The target is the DUF552 domain-containing protein from a Hadesarchaea archaeon.

Target sequence: MALLDKLLRKKKKEETPSLMSEVPIAEVETSSLSSGPELEAVYVKSMDLSGIADVVKISEEVSEGNILIIDISDVMQRNPEELKQAIEELKESARKIGGDIGKITDTKIIMTPRFVKILSRKEVQAGTQ

Starting nanobody binder, numbered sequentially along the chain: QVQLQESGGGLVQAGGSLRLSCAASGNTSRFARAGWYRQAPGKEREFVAAINRIDITAYADSVKGRFTISRDNAKNTVYLQMNSLKPEDTAVYYCASDLGSYWGQGTQVTVSS

Predicted complex (target, then binder):
């Protein structure tokens, strides 16, 4: 019952960034305006998590406004305890950046910058339960 | 190209402390990601700690809580404060830029029991 209010707000929070629109960015002086959409491209990048050290590289990429798809399969097979530590550090980093982190598959996670939220299938389905 | 010079290694008794320094020179504008690695005799080089441009840090589990990485951007220098040292910490410690794109020469740390 109380989920209905949160469902409506969660759907509103699904706003996909329009930063990937075909807006021209050749105008240097207008690129400093903050009243319109950002003219910079937002990239979805793929990176491997090879060990705990990669937390600092991944976090820096996300802090620059990029969305990262992170393959955790190597660490998962080699050292599950190191994976657990890395995931905890990535969650803390996401909190500091103001972004989000979520699981895509058993071997891939996604980490997003401040203006991108991750919606799960469970949250999408909440209206029928 | 960046040059990295470690210092601060030496002999210390178990339970003691050391502070390593890594000074960067050459093409050093904003030493973006810096870290420390170590190699004990007969073992592979292993990660110890790293810090990025926005001060997010990572530590190997074996040193977390005992070691602290920090930096002074004005001096292009990264530090590793090592407390509660154990004989197992004995190794050559290497400073690295960009998680291993550039390496220093290393500084020996020996922890006696």

All structures and binding changes described here are computed predictions, not measurements.

Q: Binder Ala32 in CDR1 grazes target Glu60, while Asn52 in CDR2 rests against target Val56 and Glu60 and hydrogen-bonds to the Val56 backbone. What do Ala32Gly and Asn52Thr do together?

A: The mutant ranks far worse than the start, with no reliable binding arrangement. Threonine may miss the backbone hydrogen bond, or glycine may loosen CDR1.

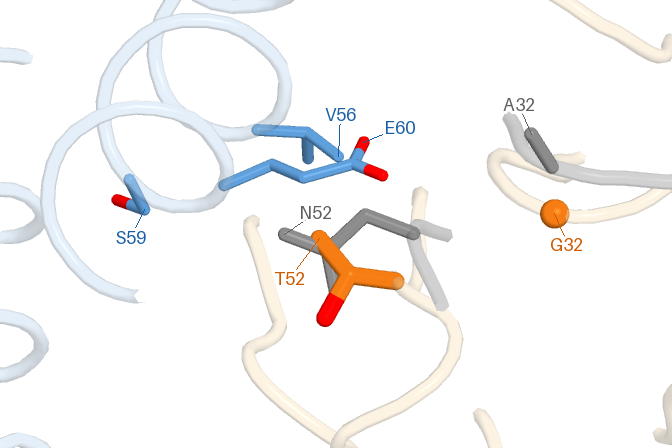
Asn52Thr and Ala32Gly, with old side chains in gray, new ones in orange, and target Val56, Ser59 and Glu60 in blue. Each close-up shows one of several predicted models, with close polar atoms joined by dashes; the text counts only contacts that most of the models share.

Q: Binder Tyr59 in CDR2 hydrogen-bonds through its backbone to target Gln85. What if Tyr59Glu accompanies Asn52Ser, at the contact with target Val56 and Glu60?

A: The pair is predicted to be very damaging, and its placement is uncertain. Serine may be too short to replace asparagine, though the added negative charge could also contribute.

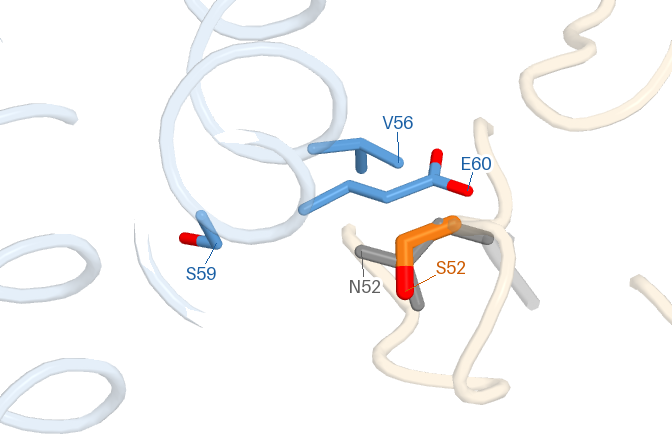
Asn52Ser beside target Val56, Ser59 and Glu60.

Q: Binder Leu99 in CDR3 lies against target Val56 and Lys57. How does Leu99Lys fare together with Tyr59His, at the backbone link to target Gln85?

A: It ranks much worse, and no dependable complex emerges. Lysine plausibly trades a hydrophobic contact for repulsion from target Lys57, but the effect of histidine cannot be separated out.

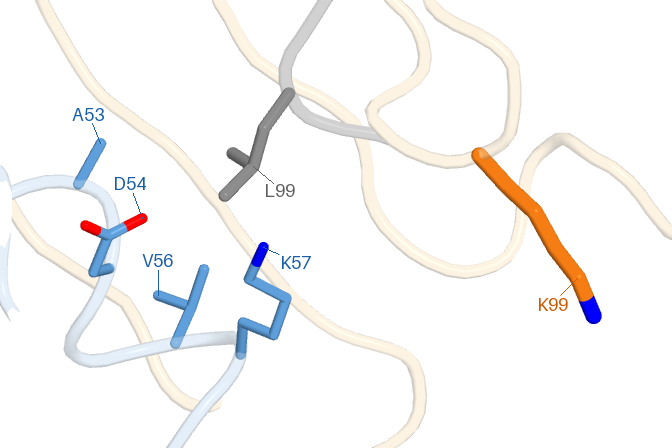
Leu99Lys laid onto the earlier design's pose, with target Ala53, Asp54, Val56 and Lys57.

Q: Binder Arg53 in CDR2 forms a salt bridge with target Glu60. What follows from Arg53Lys plus Tyr59Phe, which removes the hydroxyl from the residue linked to target Gln85?

A: This mutant ranks better and becomes the running best, carrying both substitutions forward. Lys53 pairs with both Glu60 and Glu64 of the target, Phe59 keeps the backbone bond, and binder Asn52 gains a hydrogen bond to target Ser59. Reaching two carboxylates a helical turn apart may help, although neither substitution is tested alone.

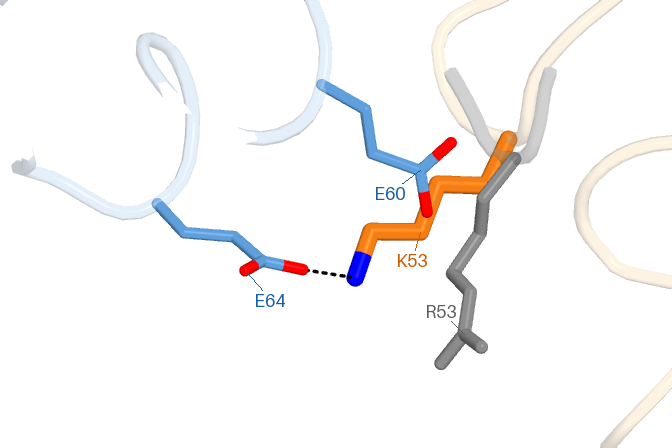
Arg53Lys with target Glu60 and Glu64.

Q: Binder Lys53 now bridges target Glu60 and Glu64. What is the effect of Lys53Leu?

A: Heavy damage is predicted relative to the running best, leaving no trustworthy contacts to inspect. Leucine cannot form salt bridges, which suggests that this acidic patch needs a positive partner.

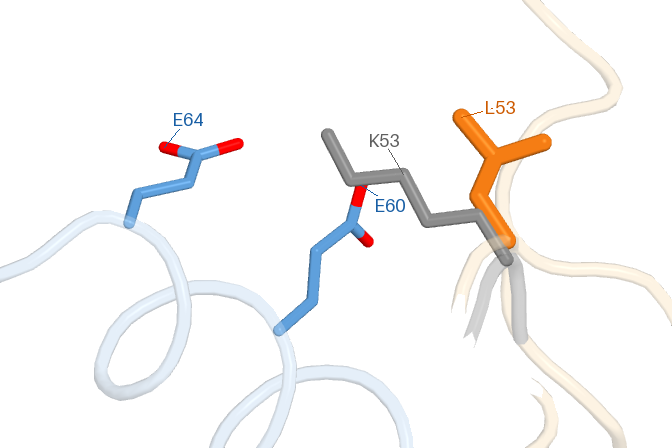
Lys53Leu with target Glu60 and Glu64.

Q: Binder Ile54 in CDR2 sits against target Ser63 and Ile97. How does Ile54Val, one carbon smaller, compare?

A: It ranks far worse and cannot be placed with confidence. The missing carbon may be what lets isoleucine reach the hydrophobic side chain of target Ile97.

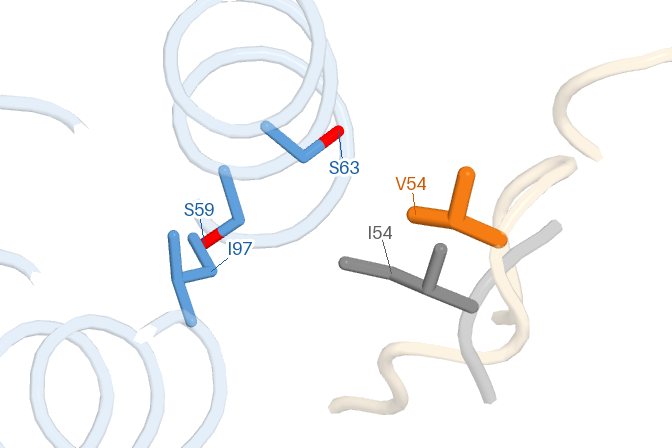
Ile54Val near target Ser59, Ser63 and Ile97.

Q: Binder Lys53 pairs with target Glu60 and Glu64, and the backbone of binder Phe59 bonds to target Gln85. What about Lys53Glu with Phe59Lys?

A: The combination is predicted to be strongly damaging, with no clear binding geometry. Glutamate is probably repelled by the two target carboxylates, and losing the aromatic ring may add to the cost.

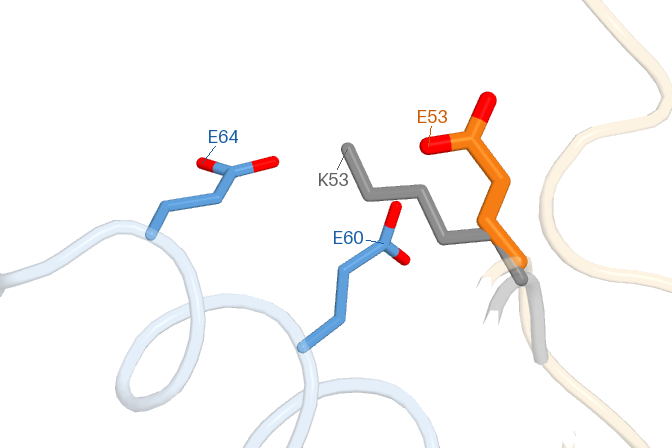
Lys53Glu with target Glu60 and Glu64.

Q: Binder Arg33 in CDR1 lies along target Val56 and Lys57 and forms a salt bridge with Glu60. Binder Ala50 in CDR2 touches the same valine. How do Arg33Tyr and Ala50Ile fare?

A: Together they rank much worse, and the interface is left unresolved. The lost salt bridge, crowding around target Val56, or both could be responsible.

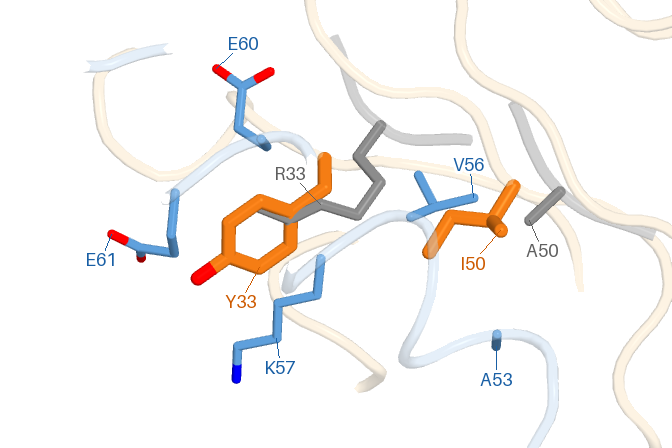
Arg33Tyr and Ala50Ile with target Ala53, Val56, Lys57, Glu60 and Glu61.

Q: Binder Thr57 in CDR2 only brushes target Val56 and Glu89. What does Thr57Ser do?

A: The substitution is predicted to be tolerated, ranking about level with the running best, which keeps threonine. Serine makes the same faint contacts, so the methyl group seems to contribute little.

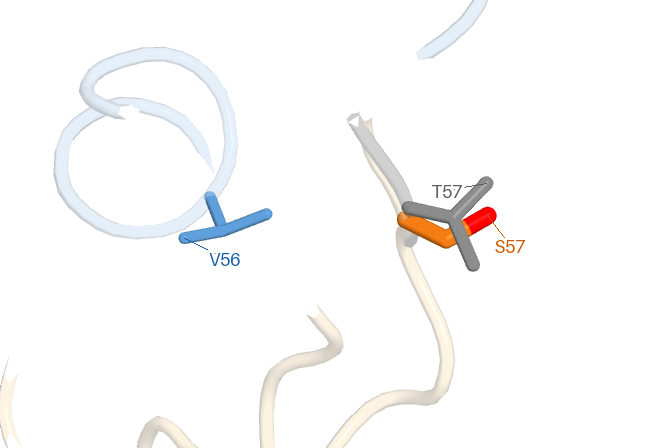
Thr57Ser beside target Val56.

Q: With binder Lys53 facing target Glu60 and Glu64, and binder Phe59 linked to target Gln85, what comes of Lys53Ala plus Phe59Leu?

A: The mutant ranks far worse and has no convincing fit. Loss of positive charge is a likely cause, consistent with leucine and glutamate at binder position 53, though Phe59Leu may share the blame.

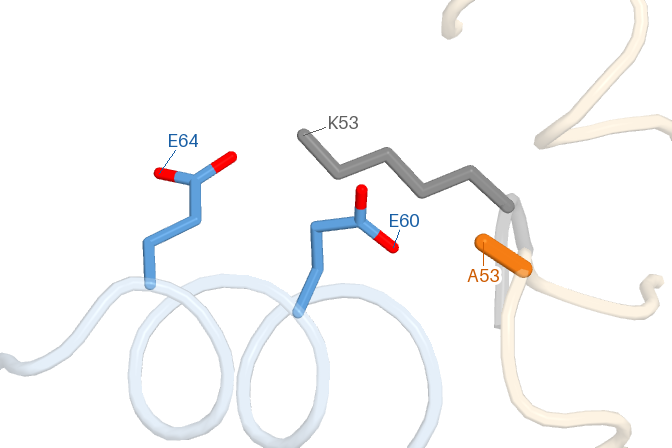
Lys53Ala with target Glu60 and Glu64.

Q: Binder Ala58 in CDR2 contacts target Ile52. What happens with Ala58Val?

A: Valine is predicted to be advantageous and joins the running best. It touches target Ile52, Val55, Val56 and Glu89, while binder Asp55 gains a backbone hydrogen bond to target Lys96. The branched side chain probably fills spare room on a largely hydrophobic surface.

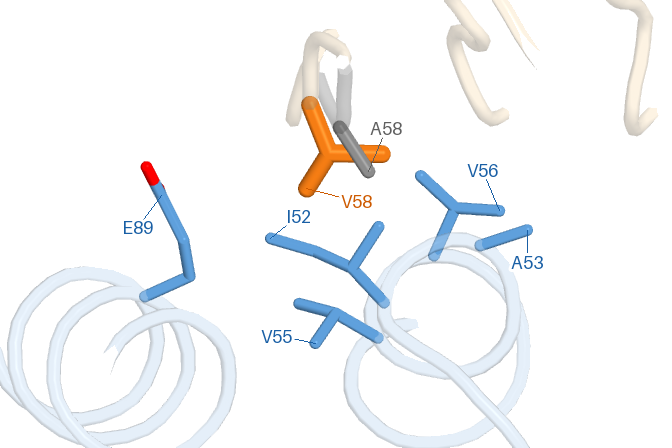
Ala58Val among target Ile52, Ala53, Val55, Val56 and Glu89.

Q: Binder Val58 now meets target Ile52, Val55, Val56 and Glu89. How does Val58Leu compare?

A: Leucine ranks much worse, with no reliable placement. Since valine outranks both alanine and leucine, the space seems to suit a compact branched group, and a longer one may clash.

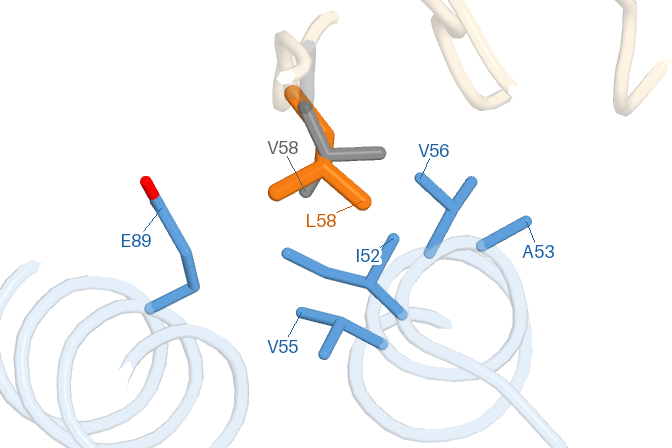
Val58Leu among target Ile52, Ala53, Val55, Val56 and Glu89.

Q: In the running best, binder Ile54 touches target Ser63 and Ile97 and makes a backbone hydrogen bond to Lys96. What does Ile54Thr do?

A: A large loss in binding is predicted, and the new contacts are uncertain. Threonine keeps the branching but is shorter and more polar, so like valine it may cover target Ile97 poorly.

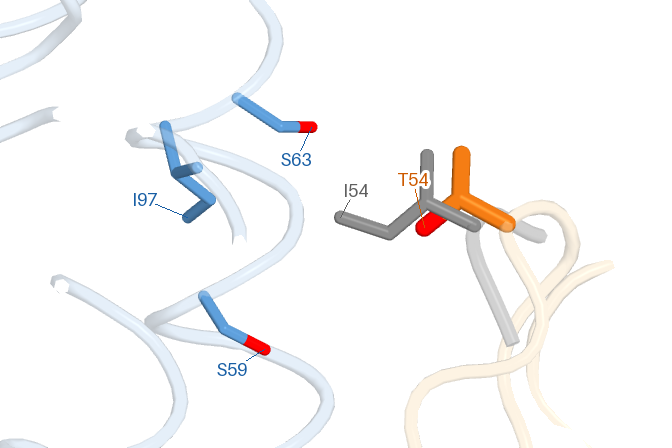
Ile54Thr laid onto the earlier design's pose, with target Ser59, Ser63 and Ile97.

Q: Binder Ala32 makes only glancing contact with target Glu60. What is the result of Ala32Val?

A: The mutant ranks better and becomes the running best. Val32 has no consistent contact with the target, so the contacts do not explain the gain. It might steady CDR1 next to binder Arg33, but that is conjecture.

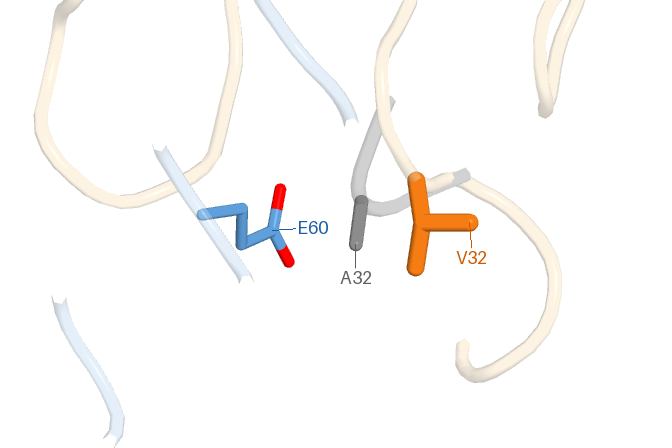
Ala32Val with target Glu60.

Q: Binder Asn52 lies against target Val56 and Glu60, hydrogen-bonding to the Val56 backbone and to Ser59. How does Asn52Tyr fare?

A: It is predicted to be severely damaging, and no credible complex results. The bulky ring probably cannot reproduce asparagine's close hydrogen bonds, an explanation that also suits the differently shaped threonine and serine tried in double mutants.

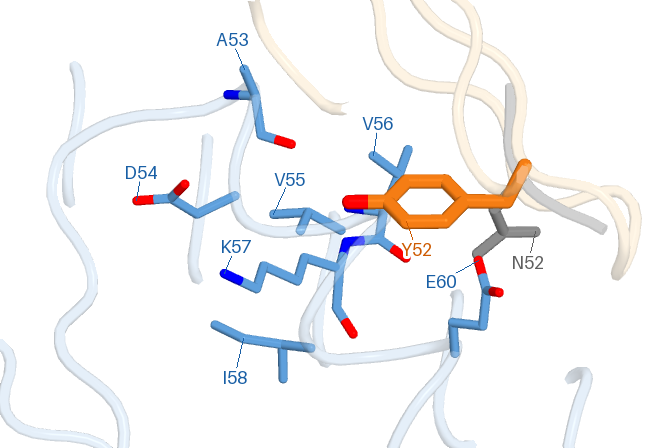
Asn52Tyr laid onto the earlier design's pose, with target Ala53 through Ile58 and Glu60.

Q: Binder Ile54 still rests on target Ser63 and Ile97. What follows from Ile54Gly?

A: Glycine ranks far worse, leaving the binding mode in doubt. Removing the side chain presumably forfeits the hydrophobic contact and may also make CDR2 more flexible.

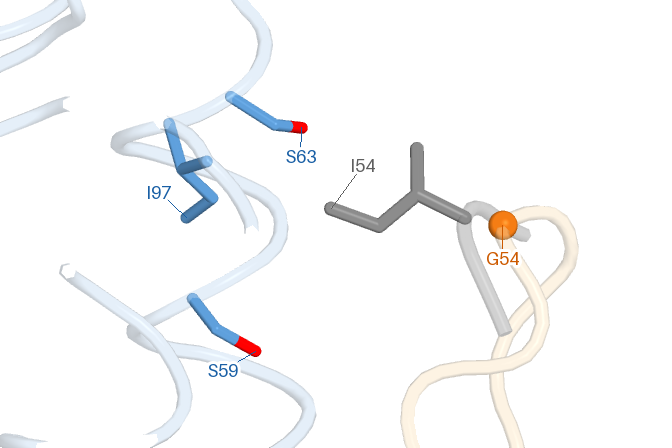
Ile54Gly laid onto the earlier design's pose, with target Ser59, Ser63 and Ile97.

The overall best design carries Ala32Val, Arg53Lys, Ala58Val and Tyr59Phe. It ranks far better than the start, and its interface is predicted with confidence.

Final sequence: QVQLQESGGGLVQAGGSLRLSCAASGNTSRFVRAGWYRQAPGKEREFVAAINKIDITVFADSVKGRFTISRDNAKNTVYLQMNSLKPEDTAVYYCASDLGSYWGQGTQVTVSS

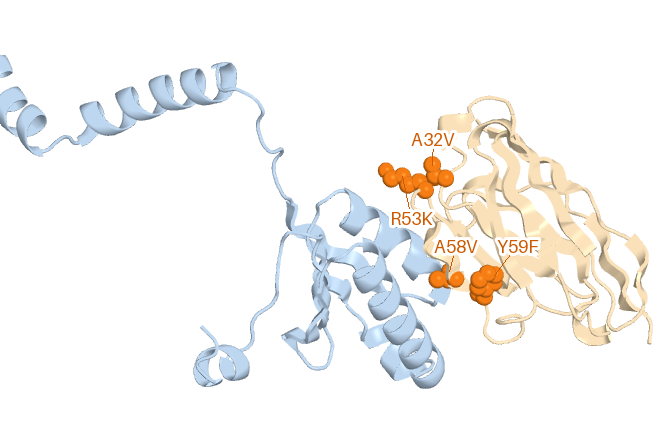
The final complex, with the target in pale blue, the binder in pale orange and side chains that differ from the start as orange spheres.

Against this helical surface, the predictions favor a binder led by CDR2, with positive side chains facing the target's glutamates. Binder Arg33 pairs with target Glu60, binder Lys53 with target Glu64, and framework Lys64 with target Glu89. They also favor asparagine at binder position 52, where it hydrogen-bonds to the target's Val56 backbone and Ser59.

The preferred hydrophobic residues are closely sized: isoleucine at binder position 54 against target Ser63 and Ile97, and valine at 58 against target Val55, Val56 and Glu89. Binder Phe47, Ala50, Ile56 and Leu99 add further contact, and Phe59 supplies a backbone bond to target Gln85, though none of these is tested alone. Valine is favored at binder position 32, while 57 accepts threonine or serine.

The predictions argue against removing or reversing the charge at binder position 53, shrinking Ile54, lengthening Val58 to leucine, or replacing Asn52.